# Fitting a nanobody to a Clostridium DUF1450 protein

How can a binder cover greasy side chains without stranding the charges and backbone groups between them? This site on a DUF1450 domain-containing protein from Clostridium mixes all three across helix, strands and loops.

Target sequence: MIKRVGVKFCGNCNPHINTAFLLEQLKNSSRDMKFVCWEKNKYDILLLLNSCPVGCATRPEFDGPLVIVTSDSVNYLPVSFEKIVNEILKALRQKF

Starting nanobody (VHH): EVQLVESGGGLVQAGGSLRLSCVASGITLGNGLNAWYRQPPGNERDWVATINADGTIYADSVKGRFTVSRDNAKNTLYLQMNSLEPEDTATYYCWDFEYDIWGQGTLVTVSS

Predicted starting complex, target first:
């Protein structure tokens, strides 16, 4: 069963990481998820991709599961950039 | 009506350059997420490059040779392709994440 993951990017903040890179890596590393724009689609899980450490993306109204990514954390638990894609996938799958 | 229309493909010698364009209508590209993909003849569609507000990222096979950019005044996504190789032969598609739409594609043929 394919889970739909709604994606919201942090806007015009000072980026520490390239969130376009993260999204492409997530898409390439999973076959059990479809990543969609949070504004135009229904989704099962909300993913906030922040390019900076402070998590500036505003949280939309959504009562379902949430994963928050900053430049150095997943759900505010520290993670190295080398491991961040795998940790995001783990956090998303835990919400299945 | 929301459309993406690619253009700029053609026949080019190895080592040459082309610039592809993708004109959006019915939506504003702005600083959203857009990408280029390519489909070599008889093969699956492969990711080439992505741009959003935070930056750009490229497939390893094109890194250093291709550059993705946007001109928001013209609502157009570009792919500058330099040092072209026969392996770059493909139909190139642009894609918009927000609307999950594709253009019709533009064929690039690189001859040796």
């Amino acid at each position: 069963m394919i889970k739909r993951v709604g994606v919201k990017f942090c806007g015009n903040c000072n980026p520490h990481i390239n969130t376009a890179f993260l999204l492409e890596q997530l898409k390439n590393s999973s076959r059990d998820m479809k990543f969609v724009c949070w504004e135009k689609n229904k989704y099962d899980i909300l993913l906030l991709l922040n390019s900076c450490p402070v998590g500036c993306a505003t949280r939309p109204e959504f009562d379902g599961p949430l994963v928050i990514v900053t430049s150095d954390s997943v759900n505010y638990l520290p993670v190295s950039f080398e491991k961040i894609v795998n940790e995001i996938l783990k956090a998303l799958r835990q919400k299945f | 009506e929301v459309q993406l229309v690619e253009s700029g493909g053609g026949l080019v010698q190895a080592g040459g350059s082309l610039r592809l364009s993708c004109v959006a209508s019915g939506i504003t590209l702005g600083n959203g997420l857009n990408a280029w993909y390519r489909q070599p003849p008889g093969n699956e569609r492969d990711w080439v490059a992505t741009i959003n507000a935070d930056g750009t990222i490229y497939a390893d096979s094109v890194k250093g040779r291709f550059t993705v950019s946007r001109d928001n005044a013209k609502n157009t996504l570009y792919l500058q392709m330099n040092s072209l190789e026969p392996e770059d032969t493909a139909t190139y598609y642009c894609w918009d994440f927000e609307y999950d739409i594709w253009g019709q594609g533009t064929l690039v043929t690189v001859s040796s």

Numbering runs sequentially along each chain, and CDR1 to CDR3 are the nanobody's binding loops. Every structure and outcome here reflects a prediction model's reading of the interface rather than a laboratory measurement. Each trial edits the incumbent, the best binder so far. The starting design has no reliably predicted pose.

## Trial 1: A53->I

Problem: Does a larger hydrophobic residue in CDR2 help?

Solution: The edit is predicted to be damaging. Neither design docks convincingly, so contacts cannot explain why.

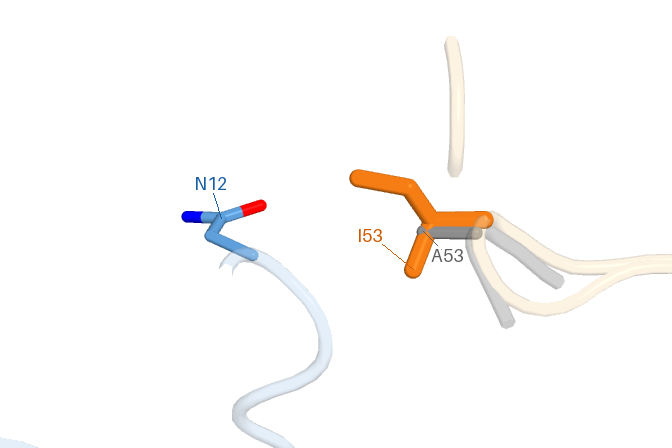
Binder A53->I near target N12, with the old side chain gray, the new orange and the target blue. The close-ups each come from a single predicted structure, whose polar contacts are dashed; the text goes by what most predictions agree on, which may be fewer bonds.

## Trial 2: N52->T + D54->G

Problem: What if CDR2 sheds an amide and a charge?

Solution: The pair is predicted to be advantageous and is kept. A pose emerges, with binder T52 grazing target P15, I17 and A20, while binder G54 makes no lasting contact. Either edit could be responsible.

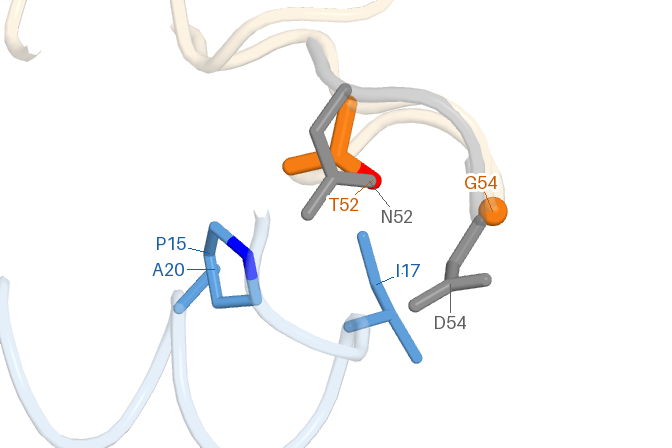
N52->T + D54->G near target P15, I17 and A20, with the old binder overlaid on the new pose.

## Trial 3: N31->F + F97->H

Problem: Can CDR1 become greasier while CDR3 becomes more polar?

Solution: This is predicted to be severely damaging, leaving no dependable pose. Binder N31 only brushed target N14, whereas binder F97 lay against target V7, F9, C13, L23, V36 and C37. Histidine may suit that hydrophobic patch poorly, though its effect is not isolated.

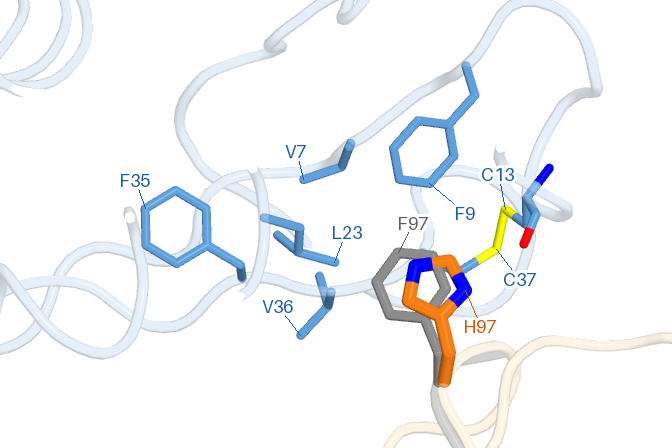
F97->H overlaid on the earlier pose, near target F9, L23 and V36.

## Trial 4: L33->N + D100->L

Problem: What about the opposite shift, toward a polar CDR1 and greasier CDR3?

Solution: The prediction is again severely damaging, and docking becomes uncertain. Binder L33 covered target P15 and A20, and binder D100 formed a salt bridge with target K34. Both replacements remove the chemistry behind those contacts.

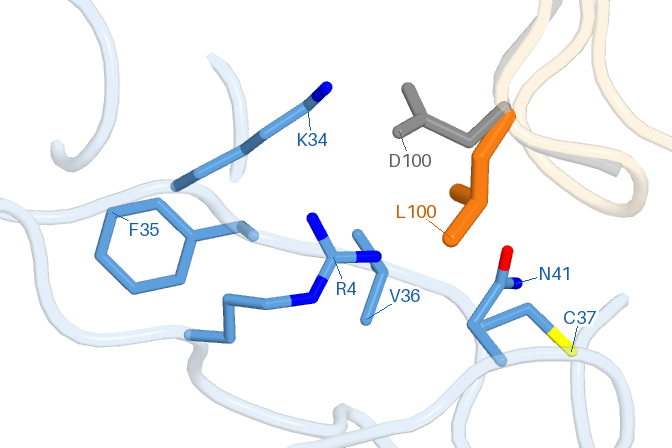
D100->L overlaid on the earlier pose, near target K34.

## Trial 5: G55->A + F97->E

Problem: How do an extra CDR2 methyl and a CDR3 acid fare?

Solution: Together they are predicted to be highly damaging, with no clear pose. Binder G55 only skimmed target I17. Burying a charge in place of binder F97 is probably costly, but alanine may contribute.

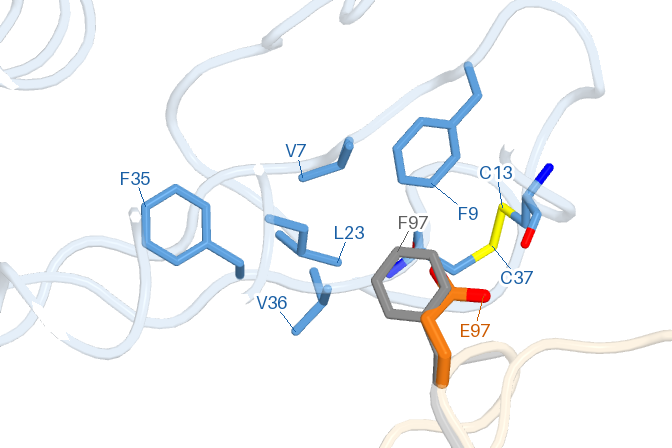
F97->E overlaid on the earlier pose, near target F9, L23 and V36.

## Trial 6: L33->W + A53->I

Problem: Is there room to enlarge both CDR1 and CDR2?

Solution: Predicted to be advantageous, both edits join the incumbent. Binder W33 retains target P15 and A20 and reaches L23, while binder I53 newly brushes target P15 and H16. Binder T52 settles against target H16 and I17, hydrogen bonding to the latter's backbone, although binder F97 loses target C13. A53->I hurt in the starting design, so context may matter, or tryptophan may outweigh it.

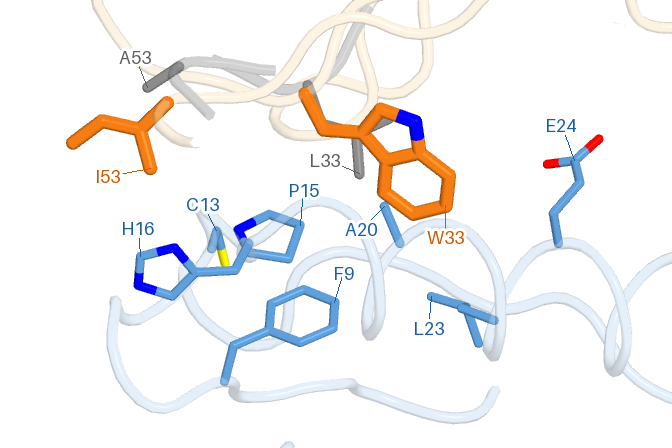
L33->W + A53->I near target P15, H16, A20 and L23.

## Trial 7: W33->Q

Problem: Can a flexible amide replace this CDR1 ring?

Solution: Glutamine is predicted to be very damaging. It keeps target P15 but loses A20 and L23, and binder T52 loses its backbone hydrogen bond. Broad nonpolar coverage appears important here.

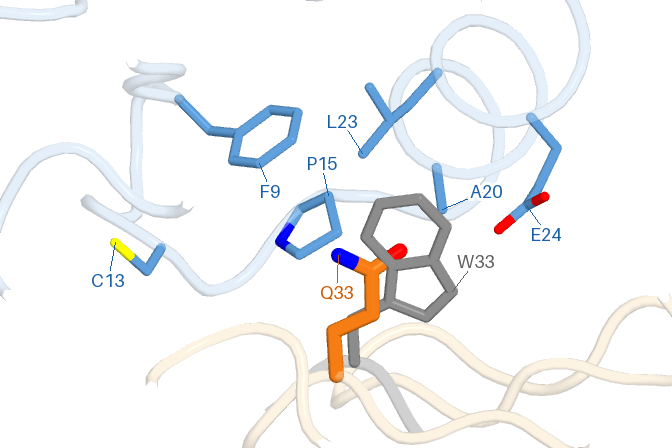
W33->Q near target P15, A20 and L23.

## Trial 8: N31->S + I57->V

Problem: What does trimming one side chain each in CDR1 and CDR2 do?

Solution: The trimming is predicted to be damaging. Binder S31 still grazes target N14, binder V57 still meets target I17 and F21, and binder F97 regains target C13. These contacts leave the decline unexplained.

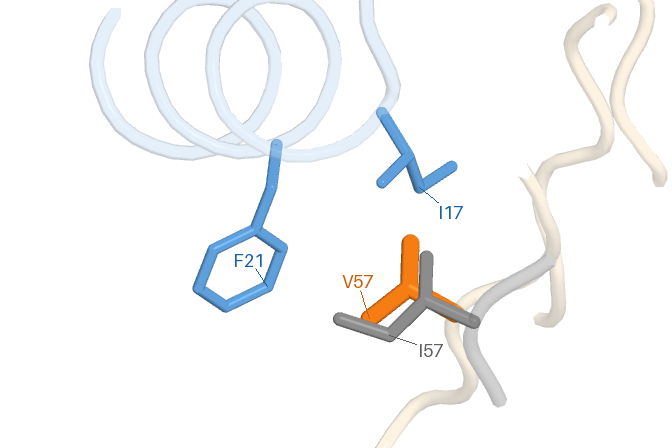
I57->V beside target I17 and F21.

## Trial 9: W33->V + F97->I

Problem: Can branched hydrophobic residues replace rings in CDR1 and CDR3?

Solution: The swap is predicted to be severely damaging, and no trustworthy pose remains. Between them, the rings covered target F9, P15, A20, L23, V36 and C37. Smaller side chains probably cannot span that surface.

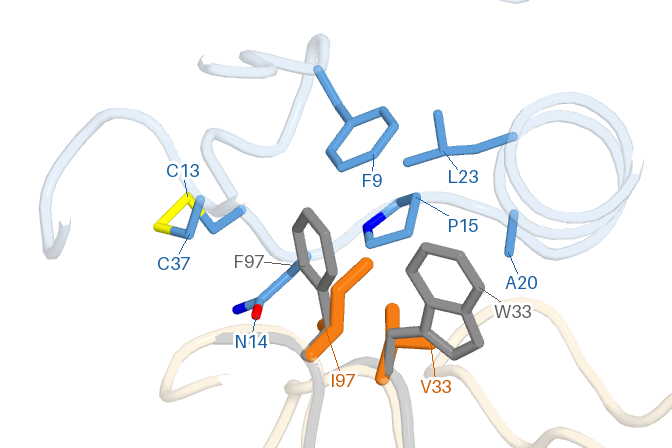
W33->V + F97->I overlaid on the earlier pose, near target F9, P15 and L23.

## Trial 10: I57->T

Problem: Does this CDR2 position accept a small polar residue?

Solution: Threonine is predicted to be tolerated, with essentially no change, so the incumbent stays. It keeps target I17 and gives up F21, suggesting that this particular contact is dispensable.

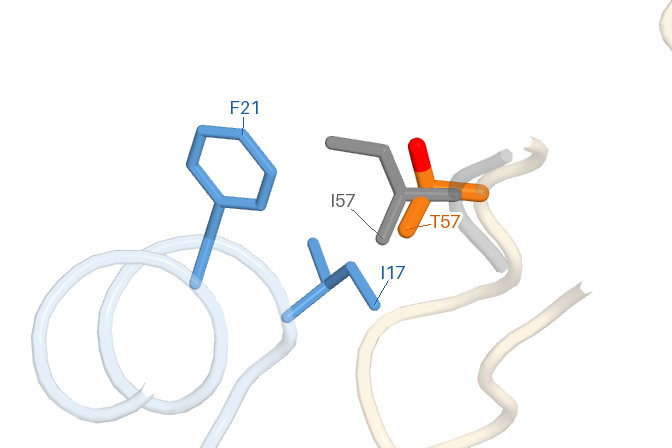
I57->T beside target I17 and F21.

## Trial 11: I57->L + F97->P

Problem: What follows from an isomer in CDR2 and proline in CDR3?

Solution: A highly damaging result is predicted, without a settled pose. Leucine preserves the greasiness that faced target I17 and F21. Proline, the likelier culprit, removes the aromatic ring from target F9 and L23 and may bend the loop.

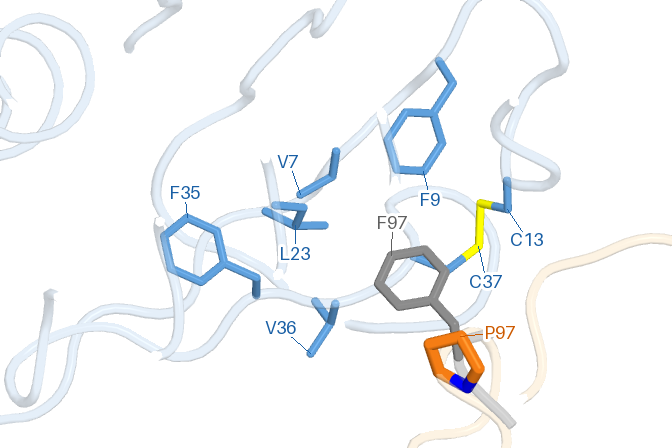
F97->P overlaid on the earlier pose, near target F9, L23 and V36.

## Trial 12: T52->K + G54->D

Problem: Would opposite charges suit CDR2?

Solution: They are predicted to be severely damaging, leaving the binder's placement unclear. Binder T52 sat against target H16 and I17, with binder G54 brushing H16. Larger, charged groups may fit badly so near the target's backbone.

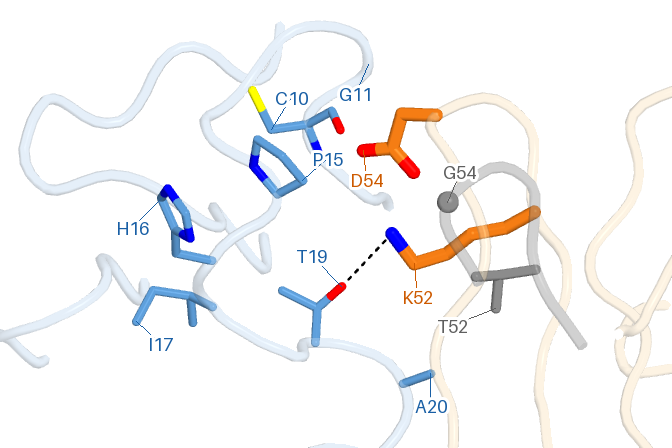
T52->K + G54->D near target P15, H16 and I17.

## Trial 13: G54->S + E98->Y

Problem: How about hydroxyls in CDR2 and CDR3, replacing glycine and an acid?

Solution: This pair is predicted to be advantageous and carries forward. Where glycine barely reached, binder S54 hydrogen bonds to target H16 and the I17 backbone. Binder Y98 trades a salt bridge with target K40 for packing against target C13, C37, E39 and K40, plus a hydrogen bond to E39. Both edits plausibly contribute.

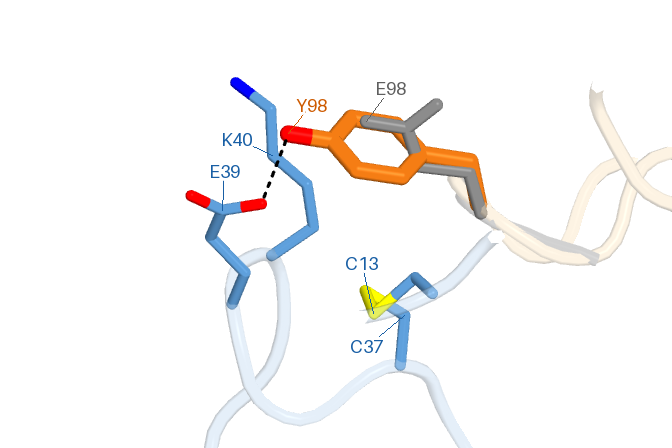
E98->Y among target C13, C37, E39 and K40.

## Trial 14: N31->D + W95->F

Problem: What do a CDR1 acid and a smaller CDR3 ring bring?

Solution: The combination is predicted to be very damaging. Binder D31 loses the light touch on target N14, while binder F95 still grazes target K27. Binder Y37, T50 and T52 also lose packing, suggesting a disturbance beyond the edited sites.

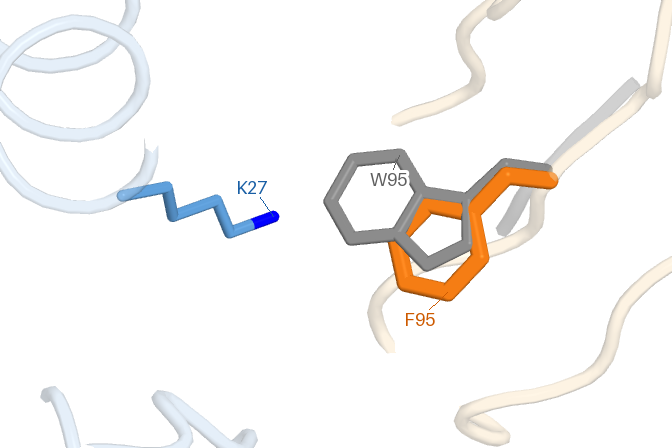
W95->F beside target K27.

## Trial 15: T52->L

Problem: Would more hydrocarbon serve this CDR2 position?

Solution: Leucine is predicted to be highly damaging. It rests on target P15 and I17 but loses H16 and the hydrogen bond to the I17 backbone. Threonine's compact shape and hydroxyl probably both matter.

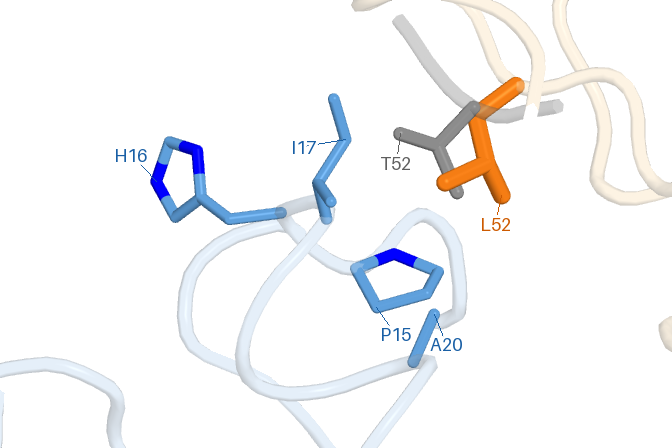
T52->L near target P15, H16 and I17.

## Trial 16: W33->Y

Problem: How does a phenol compare with an indole in CDR1?

Solution: Tyrosine is predicted to be advantageous and is retained. Both rings cover target F9, P15, A20 and L23. However, binder N31 gains a backbone hydrogen bond to target N14, and binder T52 switches its backbone partner from target I17 to P15. The smaller ring may let neighboring loops settle differently.

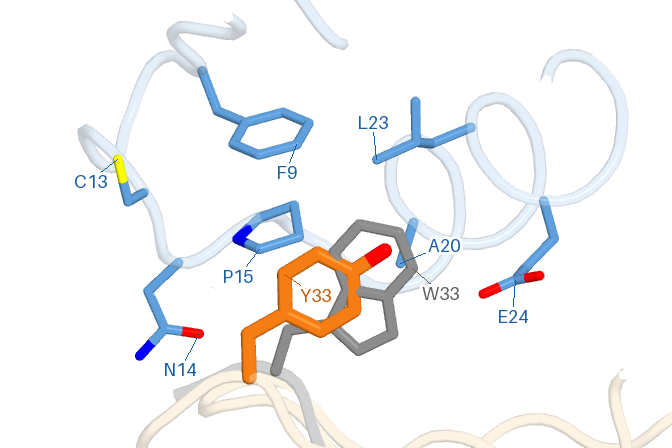
W33->Y among target F9, P15, A20 and L23.

## Trial 17: N31->V + Y33->F

Problem: What if CDR1 becomes less polar?

Solution: The change is predicted to be damaging. Binder V31 keeps the backbone bond to target N14, and binder F33 keeps tyrosine's packing partners, so the contacts offer no explanation.

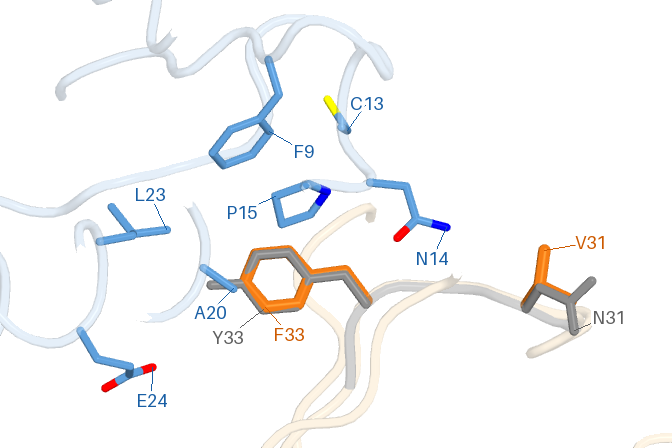
N31->V + Y33->F near target F9, N14, P15 and L23.

## Trial 18: G55->L

Problem: Can a side chain at this CDR2 glycine add useful surface?

Solution: The edit is predicted to be severely damaging. Leucine lies against target H16 and I17, but binder N31, T52 and I53 lose hydrogen bonds to target N14 and P15. Its bulk may push the loops out of alignment.

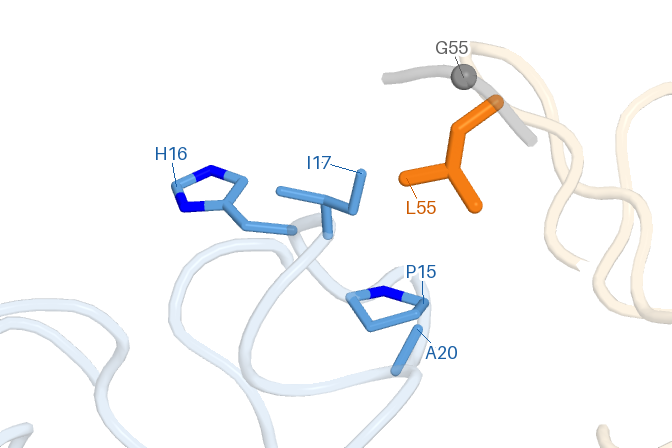
G55->L beside target H16 and I17.

## Trial 19: Y33->L + T52->L

Problem: Do leucines in CDR1 and CDR2 complement each other?

Solution: They are predicted to be very damaging. Binder L33 holds only target P15. Binder L52 spreads over target P15, I17 and A20 but forfeits threonine's hydrogen bond, and the bonds to target N14 disappear. The added packing apparently cannot compensate.

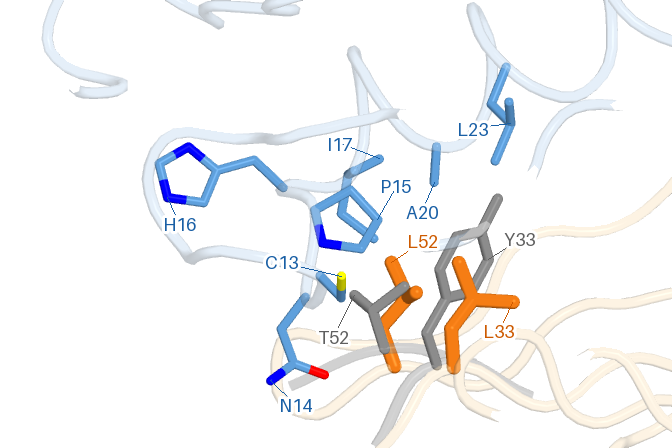
Y33->L + T52->L near target P15, I17 and A20.

## What this target wants

The best design comes from trial 16 and is predicted to be far better than the start, with a confidently modelled interface. It carries L33->Y + N52->T + A53->I + D54->S + E98->Y.

Final sequence: EVQLVESGGGLVQAGGSLRLSCVASGITLGNGYNAWYRQPPGNERDWVATITISGTIYADSVKGRFTVSRDNAKNTLYLQMNSLEPEDTATYYCWDFYYDIWGQGTLVTVSS

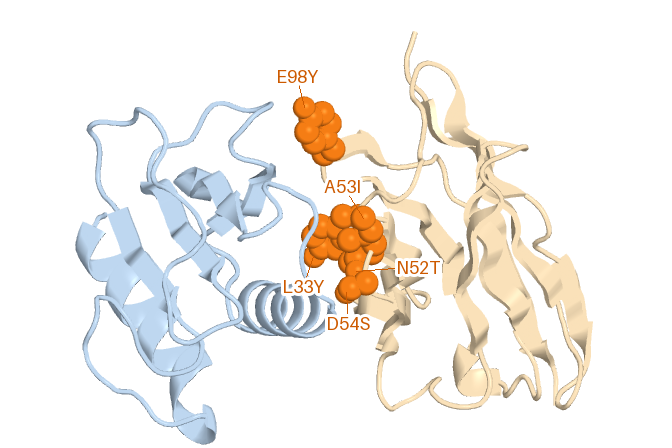
The final complex, with the target pale blue, the binder pale orange and side chains changed from the start as orange spheres.

The predictions favor aromatic rings over the target's hydrophobic surface: binder Y33 on target F9, P15, A20 and L23, and binder F97 on target F9, C13, L23, V36 and C37. Binder Y98 extends this coverage, although positions 97 and 98 were never edited alone.

Along target N14 to I17, they favor hydrogen bonds involving the backbone, made by binder N31, I53 and the small polar T52 and S54, with glycine kept at 55. Binder position 57 accepts isoleucine or threonine. Around this core, binder framework residues Y37 and W47 meet the target helix, while binder E44 and D100 pair with target R31 and K34, respectively.

The predictions argue against nonaromatic residues at binder 33 or 97 and bulk at 52 or 55, especially when new packing costs existing hydrogen bonds.